Mutating an antibody Fv against an archaeal ferredoxin

The target is an archaeal ferredoxin: MKISIDQEGCTECGECVSACSEVFELKDGEKANIVEKYQSDSPATGEVDDGLKDCVQDAVDSCPVDVINVE

The starting Fv, numbered sequentially along each chain, is: VH: QVQLQESGPGLVKPSQTLSLTCSFSGFTLTSKYIGAGWIRQPSGKGLEWLAHIDANDDKEYNPSLKSRLTISKDTSKNQVSLKITSVTAADTAVYFCARIHLSFPMIKDWGQGTLVTVSS VL: DIQMTQSTSSLSASVGDRVTITCRASQDIDKWLSWYQQKPGKAVKLLIYYADKLMSGVPSRFSGSGSGTDYTLTISSLQQEDFATYFCLQGYSYPWTFGQGTKLEIK

All structures and effects on binding described here come from computed models of the complex, not from measurements.

The first mutant, heavy-chain Ile34Leu with light-chain Ser56His, is predicted to bind more tightly and becomes the template, the design on which further mutations are made. In CDR-H1, Leu34 rests against target Asp61, as isoleucine does. In CDR-L2, Ser56 only grazes target Val65, whereas the larger histidine hydrogen-bonds to target Asp6 and lies against Gly9 and Val67. That added reach may outweigh a lost hydrogen bond from heavy-chain His101 to the target's Asp61 backbone, though neither mutation is tested alone.

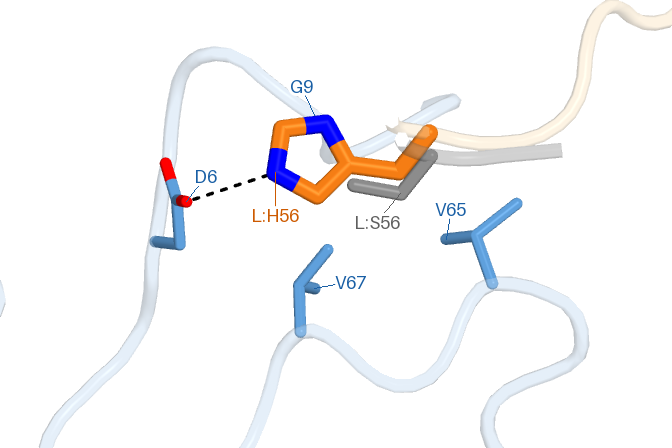
Light-chain Ser56His near target Asp6, Gly9, Val65 and Val67, with the old side chain gray, the new one orange and target residues blue. The close-ups each come from a single predicted structure, whose polar contacts are dashed; the text goes by what most predictions agree on, which may be fewer bonds.

With heavy-chain Thr28Ala and Ser31Leu, the Fv is predicted to bind far more weakly, and both are dropped. In the template, Thr28 skims target Asp61 while Ser31 hydrogen-bonds to it. Leucine has no hydroxyl to offer that acid, a plausible cause, but the mutant cannot be placed reliably on the target, so its contacts are unknown.

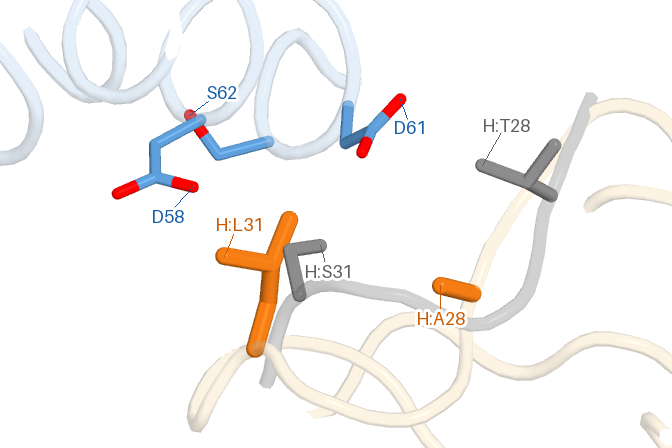
Heavy-chain Ser31Leu and Thr28Ala near target Asp58, Asp61 and Ser62.

Heavy-chain Phe104Trp, in CDR-H3, is predicted to bind more tightly and joins the template. Both rings sit against target Glu15 and Pro64, but tryptophan also hydrogen-bonds to Glu15, and the heavy-chain His101 bond to the target's Asp61 backbone returns. An indole probably suits this spot by combining a broad face for proline with a donor for glutamate.

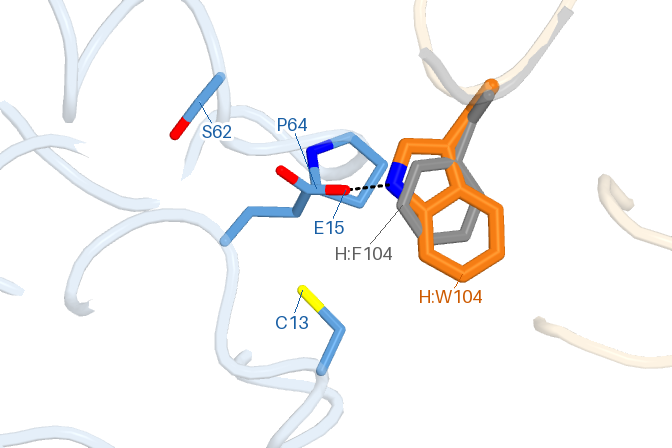
Heavy-chain Phe104Trp among target Cys13, Glu15, Ser62 and Pro64.

Heavy-chain Thr28Val plus light-chain Met55Leu weakens predicted binding, so the template stands. Residue 28 still only brushes target Asp61, and residue 55 still meets target Val65, but light-chain His56 loses contact with target Val67. Branched leucine may disturb its neighbor, although the mutations cannot be judged separately.

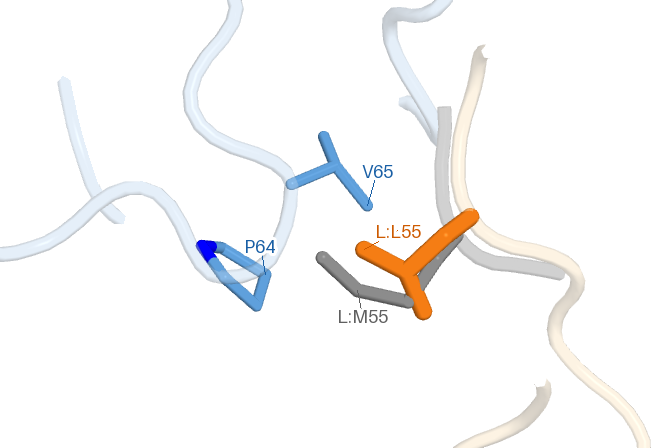
Light-chain Met55Leu beside target Pro64 and Val65.

The heavy-chain Ser103Tyr mutant is predicted to bind about as tightly as the template and is not kept. This CDR-H3 serine hardly reaches target Glu15, and tyrosine finds no lasting contact, so the extra bulk appears to go unused.

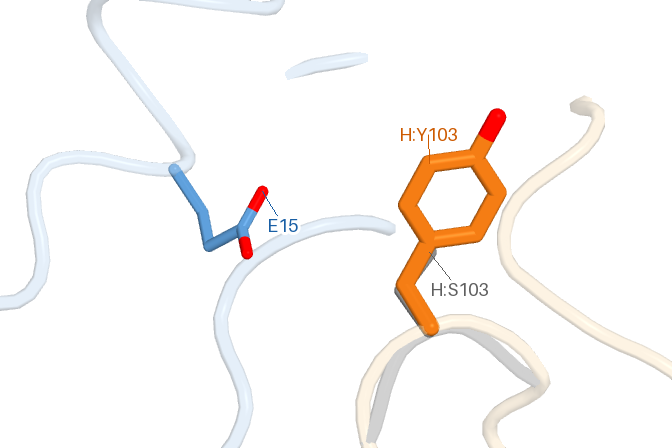
Heavy-chain Ser103Tyr with target Glu15.

After heavy-chain Trp104His, the Fv is predicted to bind more weakly, and tryptophan stays. Histidine preserves the hydrogen bond to target Glu15 and the contacts with Glu15 and Pro64, while heavy-chain His101 loses its bond to the target's Asp61 backbone. A donor alone seems insufficient, and the larger ring surface probably matters too.

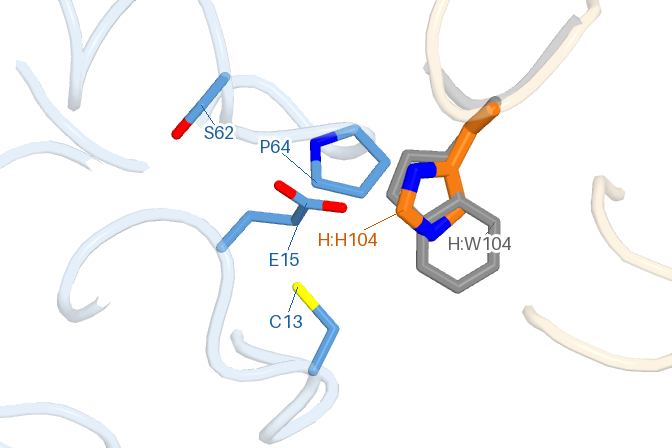
Heavy-chain Trp104His among target Cys13, Glu15, Ser62 and Pro64.

Heavy-chain Lys108Arg, also in CDR-H3, is predicted to bind more weakly and is discarded. Either residue forms a salt bridge with target Asp66 and a hydrogen bond to the Cys63 backbone, but arginine leans on target Asp66 instead of Pro64. Since the charge is unchanged, the broad guanidinium group may simply fit less well.

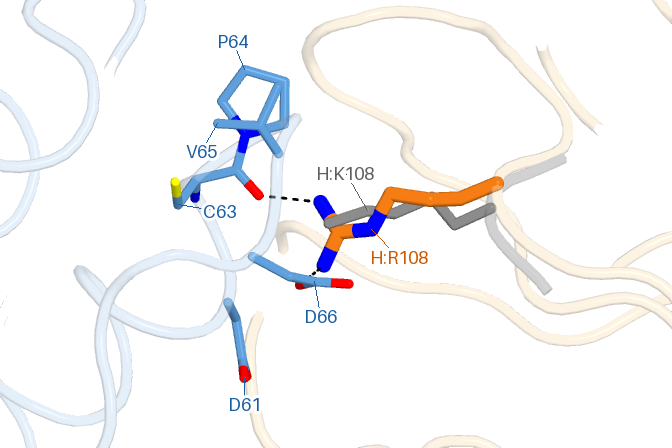
Heavy-chain Lys108Arg near target Cys63, Pro64 and Asp66.

Combining heavy-chain Trp104Tyr with light-chain His56Ser gives weaker predicted binding, and neither is retained. Tyrosine still covers target Glu15 and Pro64 but makes no hydrogen bond to Glu15. Serine gives up the bond to target Asp6 and the close fit against Gly9 and Val67. Either loss could contribute.

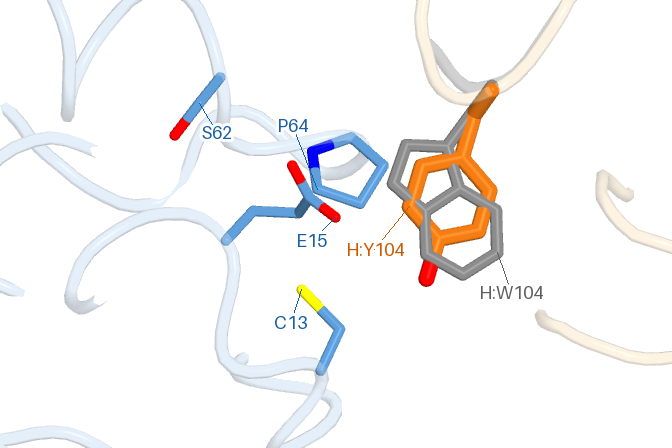
Heavy-chain Trp104Tyr among target Cys13, Glu15, Ser62 and Pro64.

The framework mutant light-chain Tyr49Val is predicted to bind more tightly and becomes the template. Tyrosine hydrogen-bonds to target Thr11 and presses against Pro64 and Val65, which valine scarcely reaches. Its light-chain neighbors gain, however: Lys53 meets target Thr11, Met55 meets target Asp66, and His56 forms a backbone-to-backbone hydrogen bond with target Val65. In the heavy chain, Arg99 loses its salt bridge to target Asp66 and Lys108 leaves target Pro64, but Asp109 no longer sits near the like charge of target Asp66. Removing the bulky ring may let the whole interface settle differently.

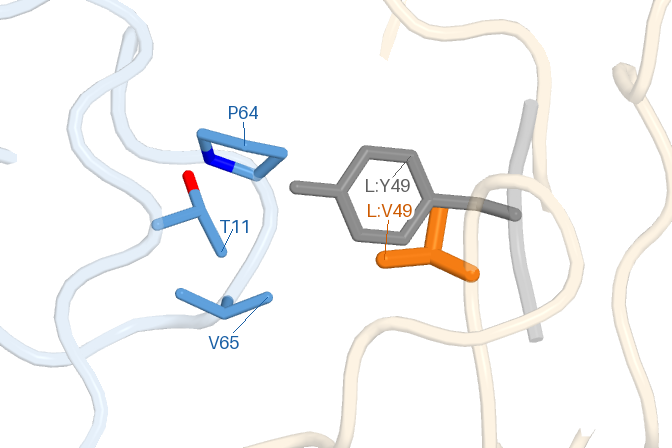
Light-chain Tyr49Val beside target Thr11, Pro64 and Val65.

Heavy-chain His101Ile with Lys108Thr is predicted to bind much more weakly and is rejected. In the template, His101 hydrogen-bonds to the target backbone at Asp61 and Ser62, while Lys108 engages target Cys63 and Asp66. The mutant yields no trustworthy binding geometry. Losing these polar anchors, including the positive charge, is a likely explanation, but their shares are unresolved.

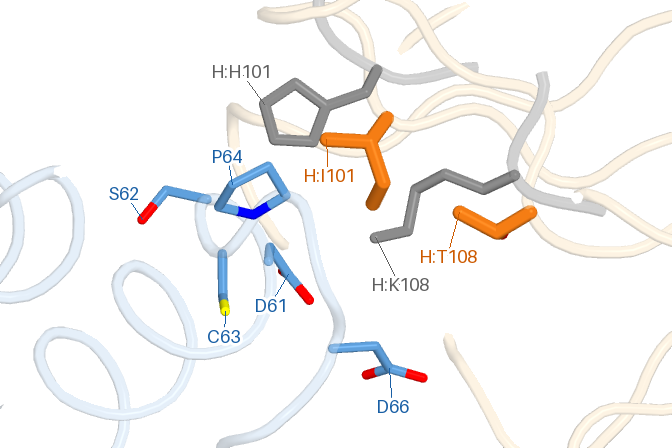
Heavy-chain His101Ile and Lys108Thr near target Asp61, Ser62, Cys63 and Asp66.

When heavy-chain Ser103Tyr accompanies light-chain His56Pro, predicted binding weakens, leaving the template unchanged. Residue 103 remains at the fringe of target Glu15. Proline touches target Val65 but forfeits histidine's hydrogen bonds to Asp6 and the Val65 backbone. Packing also lapses between heavy-chain His101 and target Ser62, and between light-chain Met55 and target Asp66. Because Ser103Tyr alone is neutral on an earlier template, proline, which cannot donate hydrogen bonds, is the likelier cause.

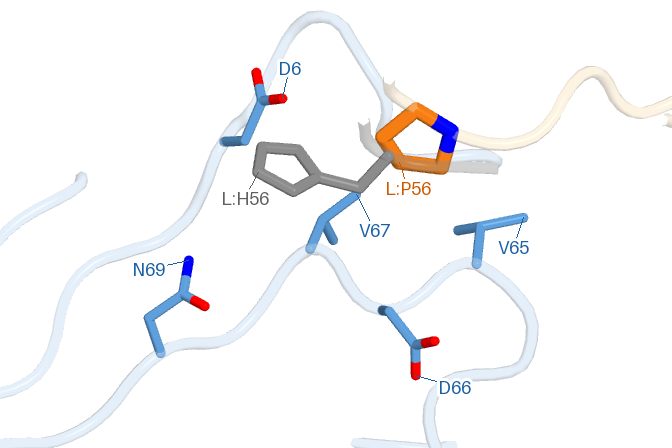
Light-chain His56Pro near target Asp6, Val65, Asp66 and Val67.

Light-chain Tyr92Asp leaves predicted binding essentially unchanged and is not adopted. Neither side chain at this CDR-L3 position holds a contact with the target, which probably explains the tolerance.

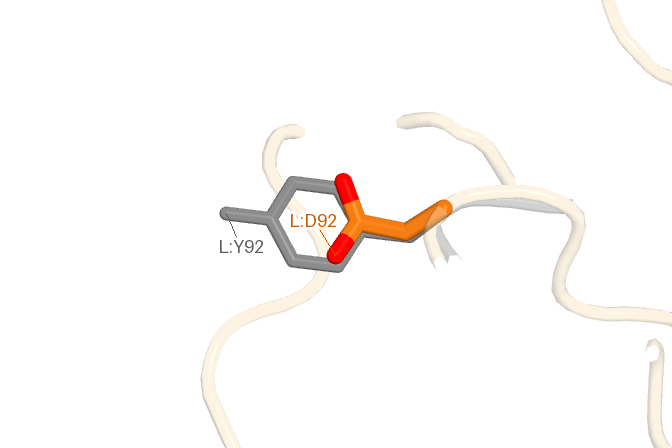
Light-chain Tyr92Asp, with no target residue close enough to draw.

The mutant carrying heavy-chain Tyr33Phe and Leu34Pro is predicted to bind more weakly and is set aside. Phenylalanine keeps tyrosine's contacts with target Ala19 and Ser62 but not Asp58 and Asp61, and proline loses leucine's contact with Asp61. Heavy-chain Ser31 and His101 also lose some of their hold on this helix. The missing hydroxyl, a loop reshaped by proline, or both could be responsible.

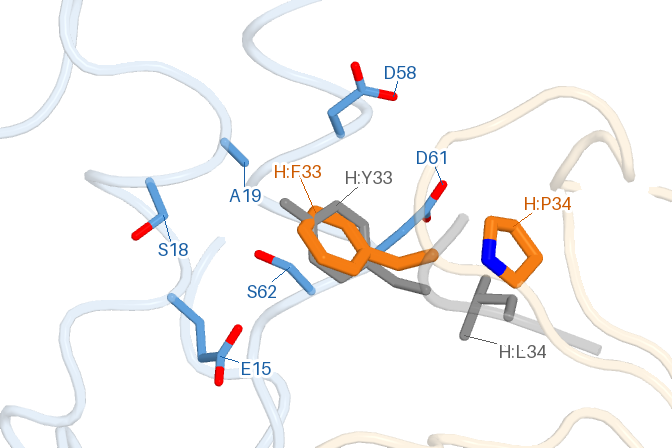
Heavy-chain Tyr33Phe and Leu34Pro near target Ala19, Asp58, Asp61 and Ser62.

Heavy-chain His101Leu with Met106Ile makes little difference to predicted binding, so the template is retained. Leucine gives up histidine's hydrogen bonds to the target backbone but lies against Ser62 and Pro64, while isoleucine takes over methionine's contact with target Pro64. Those bonds thus seem replaceable, which casts suspicion on Lys108Thr in the earlier pair, although isoleucine at 101 need not behave like leucine.

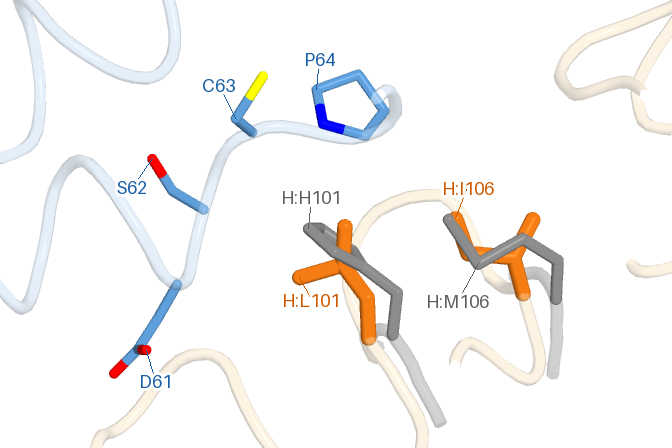
Heavy-chain His101Leu and Met106Ile near target Asp61, Ser62, Cys63 and Pro64.

With heavy-chain Ile100Asp and light-chain Lys31Gly, the Fv is predicted to bind more tightly, and both are kept. Neither position, in CDR-H3 and CDR-L1 respectively, has a persistent target contact before or after. Elsewhere, heavy-chain Lys32 gains a salt bridge to target Asp58, while target Asp61 loses its packing with heavy-chain Ser31 and its backbone bond to heavy-chain His101. The effect appears indirect, and the contacts do not reveal which mutation produces it.

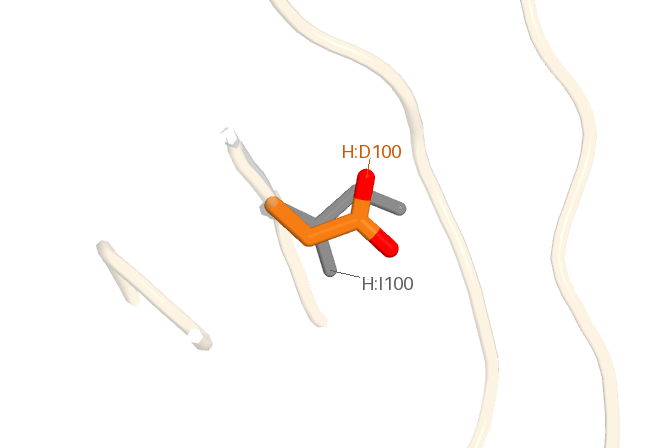
Heavy-chain Ile100Asp, with no target residue close enough to draw.

This mutant is the best design overall, predicted to bind far more tightly than the starting Fv through a confidently modelled interface. It carries heavy-chain Ile34Leu, Ile100Asp and Phe104Trp, and light-chain Lys31Gly, Tyr49Val and Ser56His.

Its sequence is: VH: QVQLQESGPGLVKPSQTLSLTCSFSGFTLTSKYLGAGWIRQPSGKGLEWLAHIDANDDKEYNPSLKSRLTISKDTSKNQVSLKITSVTAADTAVYFCARDHLSWPMIKDWGQGTLVTVSS VL: DIQMTQSTSSLSASVGDRVTITCRASQDIDGWLSWYQQKPGKAVKLLIVYADKLMHGVPSRFSGSGSGTDYTLTISSLQQEDFATYFCLQGYSYPWTFGQGTKLEIK

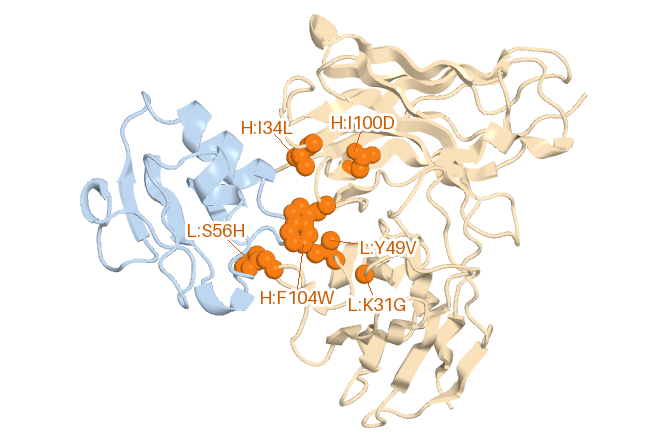
The whole final complex, with the target pale blue, the binder pale orange and side chains that differ from the start as orange spheres.

The predictions favor a binder that gives this target's acidic residues polar partners while covering Pro64 and Val65. In the heavy chain, that means a small hydrogen-bonding residue at 31 for target Asp61, lysine at 32 for target Asp58, and tyrosine at 33 with an aliphatic residue at 34 against the same helix. Heavy-chain 104 does best with tryptophan, spanning target Glu15 and Pro64, and 108 with lysine, engaging target Cys63 and Asp66. Heavy-chain 101 and 106 accept histidine with methionine, or leucine with isoleucine. In the light chain, the models favor compact valine at 49, methionine at 55 over target Val65, and histidine at 56 reaching target Asp6.

They argue against histidine at heavy-chain 104 and arginine at heavy-chain 108. On the less certain evidence of paired mutations, they also discourage proline at heavy-chain 34 or light-chain 56, removing the hydroxyls of heavy-chain 31 and 33, and giving up the charge at heavy-chain 108.